Recognition of an archaeal signal transduction protein by a minibinder

The target was a signal transduction protein from Archaea, or possibly one domain of it. Its site was largely helical, with nonpolar side chains lying among charged and polar ones.

Target sequence: MKVGEVMTKNVITLRPDMTVKEAMEILVKNNIGGAPVTVNGKLVGIVTQRDLLSYLDMAYKRQGWIFIPTPFDIIEVPKLTALPYEKFTEIYEKFGQERIENVMQKKVYFVEPDDDIEDAIQLLGKAKVNRLPVVDKDKNVVGIITRGDILRALAGYKEKK

Starting minibinder, 84 residues: SEEEEENERRLRGALRRARRLLRAARRAERRGELRDPDVAESLLEQAFSILRVARSLPNSDRANQVYAVLAKVMAIVLSPDDNQ

Predicted complex (target, then binder):
């Protein structure tokens, strides 16, 4: 079986200038765990729900620490209770406006439609990712293939025998 | 192994918590309660507490289910047009 036979062809993609909020809404509305980021159809990155959630959680965690410069070093201390904390909603408004090009995975593993699905399985495992963009020779995104897509195809193959 | 069984048990617990949180977020949305910043913040704090449990465990299909449910919670709570 070839990647092109198993992949999702109607690919939802994101632009690098979208905000974290916008990207999250698109992923949730379309019930997808991640999407390629493209410029003029060409692959430039990938972003997942896990990536966006982790970014926002990291922004929240960092507000619990203060960086105090000294003449010799910068030290980190926990905020004292007398210092103001920003609420989650204030942090999310600030960091949710971040462009996904600054959050996305730029080192993107990908496959081509004519690759065997066995090669896609090996790359998913080696790269420790759950999905791979499928690109043509010019790096235009033509599909996406997930671990679930492959497992369904293999389960359907075994059942037909 | 005992470690893999414990991890799966913790992920099942995290998923149950995430689903309860999603129901609470949907109720708050229907009742117009998300306009209260304290309600929104409580839901977000609970979401991140659950996220941290799932992230501390090996990546798996169940962990991805947790992330998907939490993403729905975040989308509900942080819809900018309805809250600001």
């Amino acid at each position: 079986m070839k990647v092109g036979e198993v992949m999702t062809k109607n690919v939802i993609t994101l632009r690098p200038d979208m905000t974290v909020k916008e990207a999250m809404e698109i992923l949730v509305k379309n019930n997808i765990g991640g999407a390629p980021v493209t410029v003029n159809g060409k692959l430039v990155g990938i972003v997942t729900q896990r990536d966006l959630l982790s970014y926002l959680d990291m922004a929240y965690k960092r507000q619990g620490w203060i960086f105090i410069p000294t003449p010799f070093d910068i030290i980190e201390v926990p905020k004292l209770t007398a210092l103001p904390y920003e609420k989650f909603t204030e942090i999310y408004e600030k960091f949710g406006q971040e462009r996904i090009e600054n959050v996305m995975q730029k080192k993107v593993y990908f496959v081509e439609p004519d690759d065997d699905i066995e090669d896609a399985i090996q790359l998913l495992g080696k790269a420790k990712v759950n999905r791979l963009p499928v690109v043509d020779k010019d790096k235009n995104v033509v599909g996406i293939i997930t671990r679930g897509d492959i497992l369904r195809a293999l389960a359907g193959y075994k059942e037909k025998k | 192994s005992e470690e893999e069984e414990e991890n799966e048990r913790r992920l099942r617990g995290a998923l149950r918590r995430a689903r309860r949180l999603l129901r609470a977020a949907r109720r708050a949305e229907r009742r117009g309660e998300l306009r209260d910043p304290d309600v929104a913040e409580s839901l977000l704090e609970q979401a991140f507490s659950i996220l941290r449990v799932a992230r501390s465990l090996p990546n798996s299909d169940r962990a991805n289910q947790v992330y998907a449910v939490l993403a729905k919670v975040m989308a509900i709570v942080l819809s900018p047009d309805d809250n600001q």

At the outset, the binder's second helix laid L44, F48 and L51 across a target surface that included L53, L56 and F88, while binder R52 paired with target D57. The third helix reached target V28, Q49, R50, Y92 and N130. Each candidate was compared with the parent sequence, meaning the best design up to that point. All structures and binding outcomes here were computed rather than measured.

1. Regarding the target, the F48V+R52E variant was predicted to be a far worse binder than the parent sequence. Binder F48 had rested on target L56, D57 and F88, and R52 had formed a salt bridge with D57. No reliable pose emerged, plausibly because valine covered less surface and glutamate repelled the aspartate.

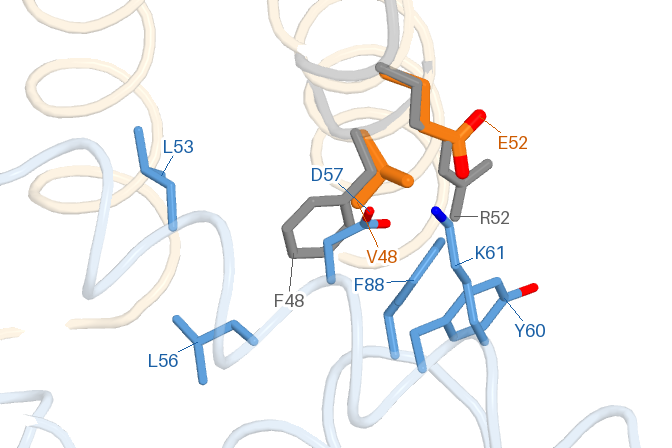
F48V+R52E overlaid on the parent pose near target L56, D57, K61 and F88, with old side chains gray, new ones orange and target residues blue. Dashes in these pictures mark polar contacts in a single prediction; the text follows the consensus of the predictions, so the two can differ.

2. The F48Y+Y67E+A75Q variant probably bound the target far worse, according to the prediction. Besides altering F48, it replaced a tyrosine hydrogen-bonded to target R50 and an alanine lying against target V28. Each edit added polarity at a packing contact, a possible cause, but the binder could not be placed with confidence.

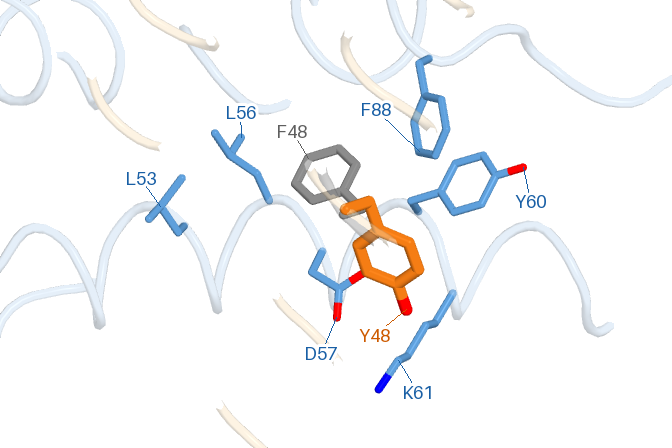
F48Y overlaid on the parent pose near target L56, D57, Y60 and F88.

3. For the V77I+S79I+N83S variant, the computed strength of binding grew. Binder positions 77 and 83 made no lasting target contact before or after. In the loop, S79 had grazed target E25, and I79 brushed both K21 and E25, while binder D38 lost its salt bridge to target K87. These contacts did not explain the gain. The candidate became the parent sequence.

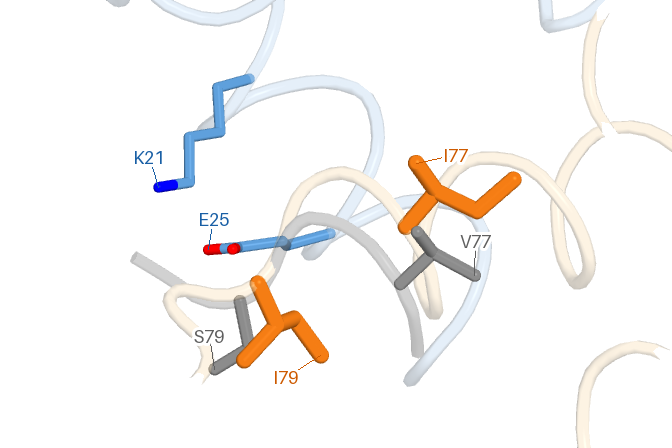
S79I and V77I, shown with target K21 and E25.

4. One would have expected the E45I+R55Y+L70V variant, compared with the parent sequence, to bind far more weakly. Binder R55 had made a hydrogen bond to target S54 and a salt bridge to D57, while binder E45 and L70 lay against target Y60 and L53, respectively. Losing the arginine's charge or shortening the leucine may have mattered, but the new pose was uncertain.

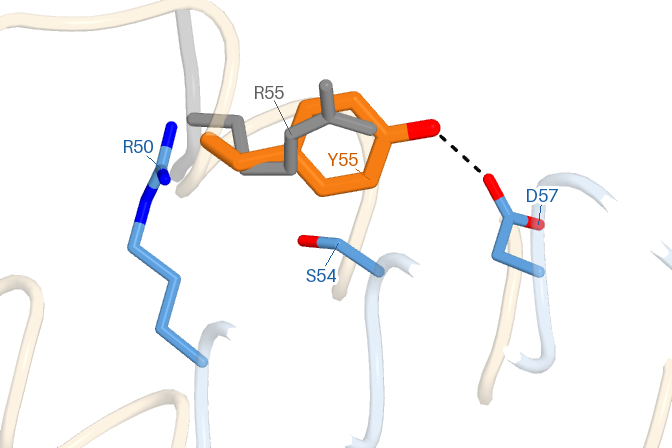
R55Y, shown with target R50, S54 and D57.

5. The binder was altered by L44K+R52D, and its modelled grip was thereby greatly loosened. Binder K44 kept the leucine's contact with target F88 and added Y60. Binder D52 gained a salt bridge to target K61, but put negative charge beside target D57, the arginine's former partner. That repulsion was a likely cost, although the lysine may have contributed.

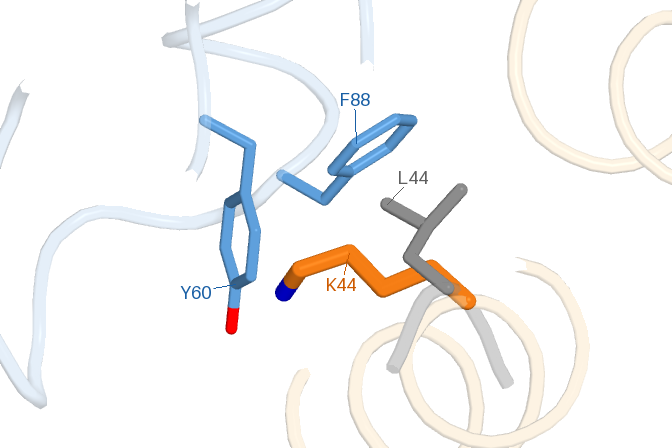
L44K, shown with target Y60 and F88.

6. For F48L+D61G, the predicted call was no appreciable difference. The pose changed, however: binder F48 had covered target L56, D57, Y60 and F88, whereas L48 met E118, I121 and Q122. Binder position 61 lost a glancing contact with target R147. The tie therefore did not show that leucine suited the original site, and the parent sequence was retained.

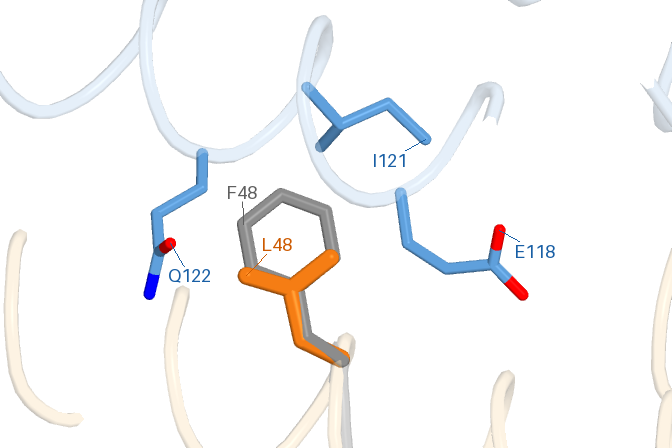
F48L near target E118, I121 and Q122, with the old binder overlaid on the new pose.

7. Regarding the target, the N64S+Y67W+A71I variant was computed to be a much poorer binder than the parent sequence. On the binder's third helix, N64 and Y67 had hydrogen-bonded to target N130 and R50, and A71 had sat against target Q49. No dependable pose remained, perhaps because those bonds were lost or the larger side chains crowded the interface.

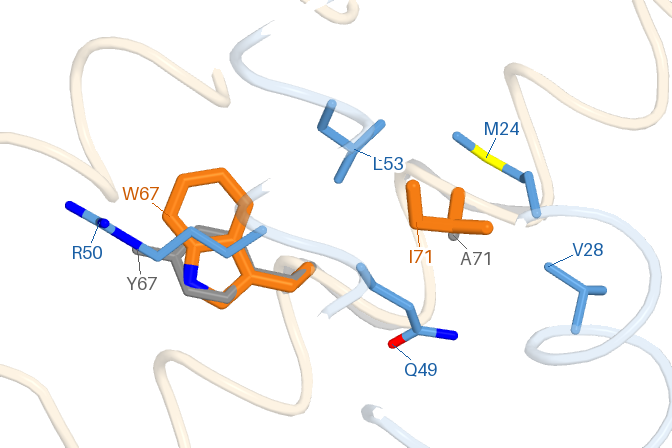
A71I and Y67W overlaid on the parent pose near target M24, V28, Q49, R50 and L53.

8. The N59I+A75V variant probably bound the target better, as modelled. Binder A75 had touched only target V28, whereas valine also reached M24 and E25. In a binder loop, I59 traded a hydrogen bond to the backbone of target K128 for packing against that residue. Binder L44 and F48 also gained contact with target Y92. Broader nonpolar contact seemed the likely benefit, and both edits were carried forward.

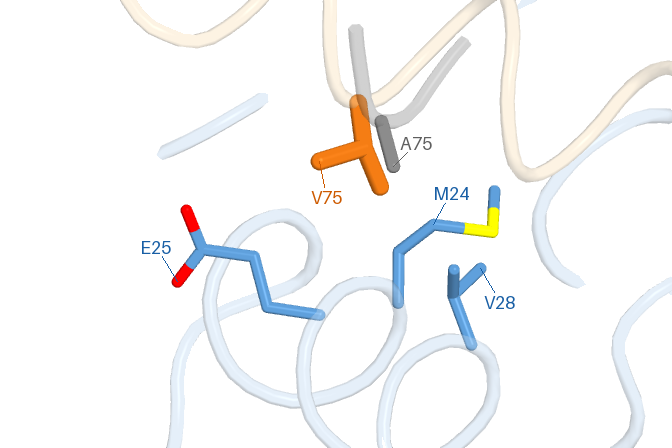
A75V, shown with target M24, E25 and V28.

9. For the S49A+M74F variant, the predicted strength of binding shrank. Binder position 49 made no steady contact either way, and F74 met target L53 and L56 as methionine had. However, binder L70 lost target L53, and binder L78 lost its packing and backbone hydrogen bond with target K21. The rigid ring may have pushed its neighbours away from the surface.

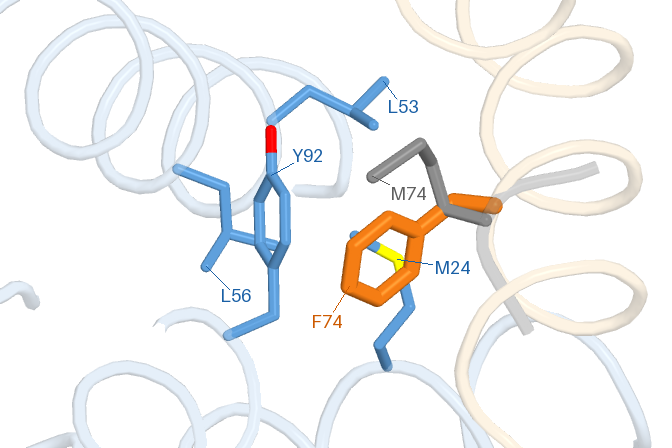
M74F, shown with target M24, L53, L56 and Y92.

10. One would have expected the K72V+V75H+I79K variant to bind much more weakly than the parent sequence. The three replaced binder residues had together covered target M24, E25 and V28. The variant found no convincing placement, and one possible reason was that a larger, polar histidine fitted poorly where valine had nestled.

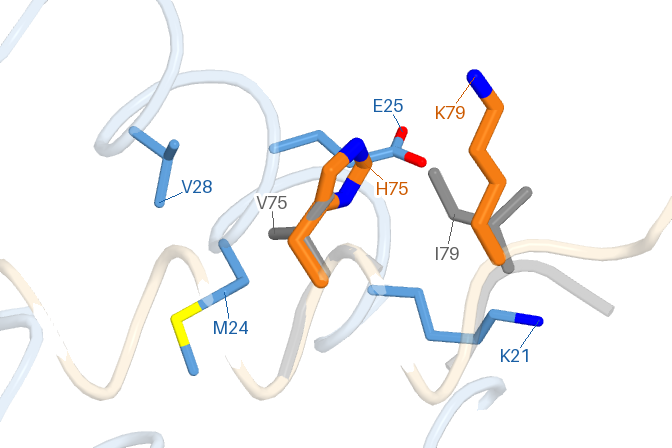
V75H and I79K overlaid on the parent pose near target K21, M24, E25 and V28.

11. The binder was altered by E45K+Y67F+M74Q, and its predicted hold was thereby sharply weakened. Binder E45 and Y67 had hydrogen-bonded to target Y60 and R50, while M74 lay on target L53 and L56. Reversing a charge, removing a hydroxyl and setting an amide against leucines could each have hurt, but no trustworthy pose was available to inspect.

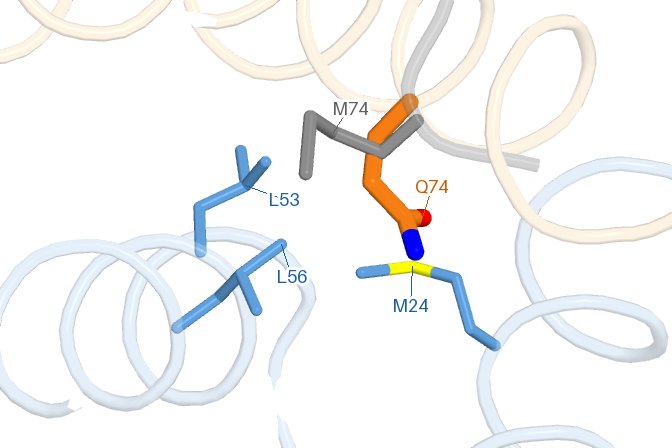
M74Q, shown with target M24, L53 and L56.

12. For F48H+N64H+L70I, the computed call was far worse. Binder F48 had spanned target L56, D57, Y60 and Y92, N64 had hydrogen-bonded to target N130, and L70 had touched target L53. The pose became uncertain. Histidine's smaller, more polar ring may have replaced phenylalanine poorly, though its effect could not be separated from the others.

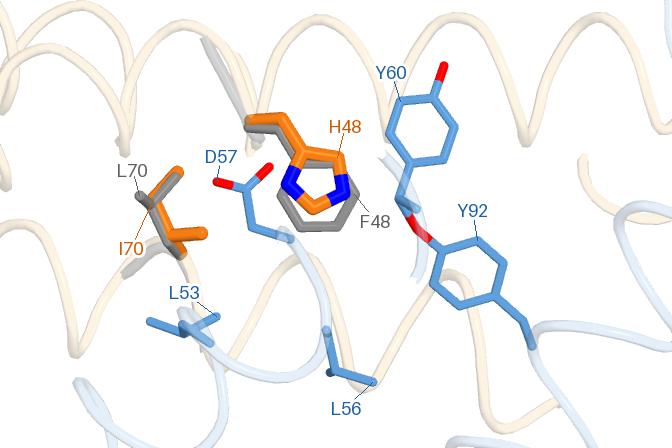
F48H and L70I overlaid on the parent pose near target L53, L56, Y60 and Y92.

13. Regarding the target, the R55S+L78E variant was modelled as a far worse binder than the parent sequence. Binder R55 had hydrogen-bonded to target S54 despite the nearby positive charge of target R50, and binder L78 had leaned on target K21, L56 and Y92. No secure pose was found; serine perhaps lacked the reach, and glutamate may have been costly to bury.

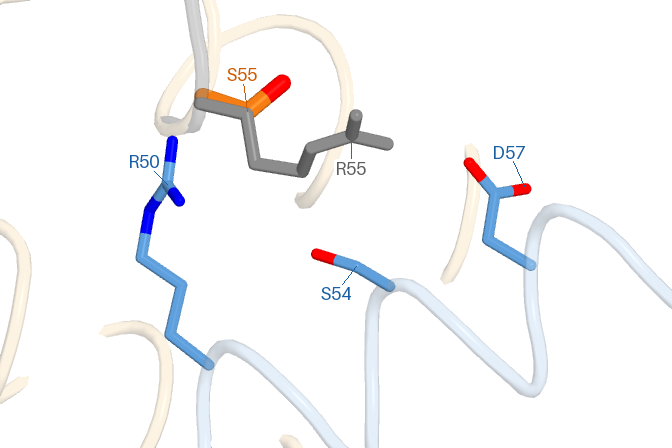
R55S overlaid on the parent pose near target R50, S54 and D57.

14. The L34M+L44E variant probably bound far worse, by computation. Binder L34, in a loop, had made no sustained target contact, whereas L44 had lain against target F88 and Y92. A carboxylate beside those rings was thus the likelier cause, although the variant could not be reliably positioned.

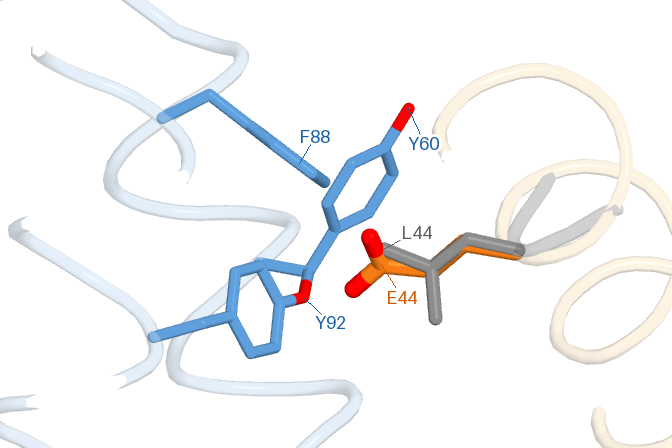
L44E overlaid on the parent pose near target Y60, F88 and Y92.

15. For the L44P+V53F variant, the modelled strength of binding grew. Binder P44 kept target F88 but lost Y92, and binder position 53 still made no steady contact. Binder R55 shifted its packing from target S54 to R50, I59 gained target N130, and Y67 lost target L53. Proline often distorts a helix and might have reseated this one, but the contacts gave no clear explanation. Both edits entered the parent sequence.

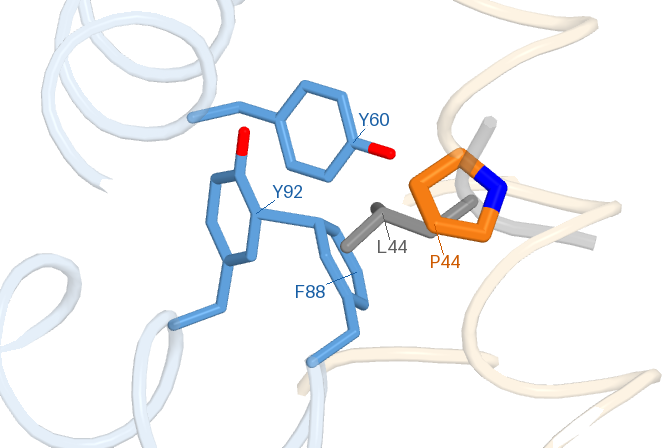
L44P, shown with target Y60, F88 and Y92.

16. One would have expected the G13P+A68S+A71T variant to bind about as tightly as the parent sequence. Binder S68, through a backbone interaction, and T71 gained hydrogen bonds to target Q49, while position 13 stayed out of contact. Packing increased around binder Y67, T71 and M74, but V75 lost target V28. The new bonds may only have repaid the cost of shedding water, and the edits were not kept.

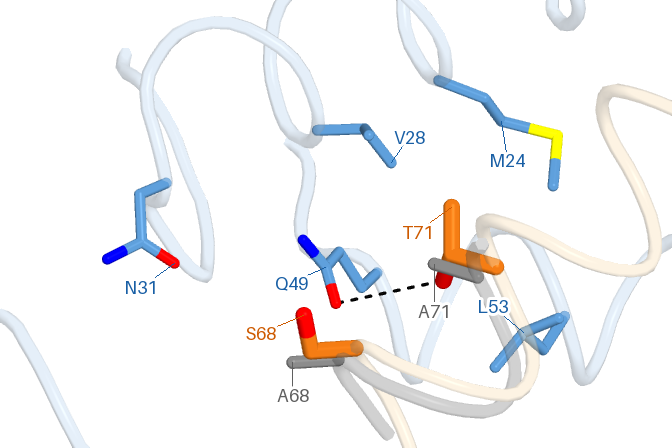
A71T and A68S, shown with target M24, V28, N31 and Q49.

The best design was candidate 15, which carried L44P+V53F+N59I+A75V+V77I+S79I+N83S. It was predicted to bind far better than the starting design, through a confidently modelled interface.

Final sequence: SEEEEENERRLRGALRRARRLLRAARRAERRGELRDPDVAESLPEQAFSILRFARSLPISDRANQVYAVLAKVMVIILIPDDSQ

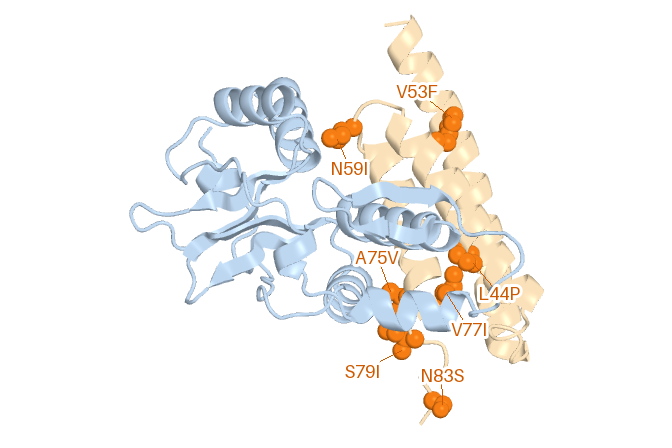
The final complex, with the target pale blue, the binder pale orange and side chains that differ from the start as orange spheres.

The predictions favored a nonpolar centre, with binder F48, L51, L70, M74 and L78 covering target L53, L56, Y60 and Y92. They also favored compact hydrophobic residues around it: binder P44 against target F88, V75 against target M24 and V28, and I59 along target K128 to N130. The preferred polar pairs were binder R52 with target D57, R55 with target S54, N64 with target N130, and Y67 with target R50. Alanine served at binder position 71, where threonine also appeared tolerable.

The predictions disfavored candidates with acidic residues at binder positions 52, 67 or 78, either charge at 44, larger polar residues at 75, or phenylalanine or glutamine at 74. No candidate that replaced F48 confidently kept the original pose. Because edits always came in groups, each of these preferences remained an inference about its position.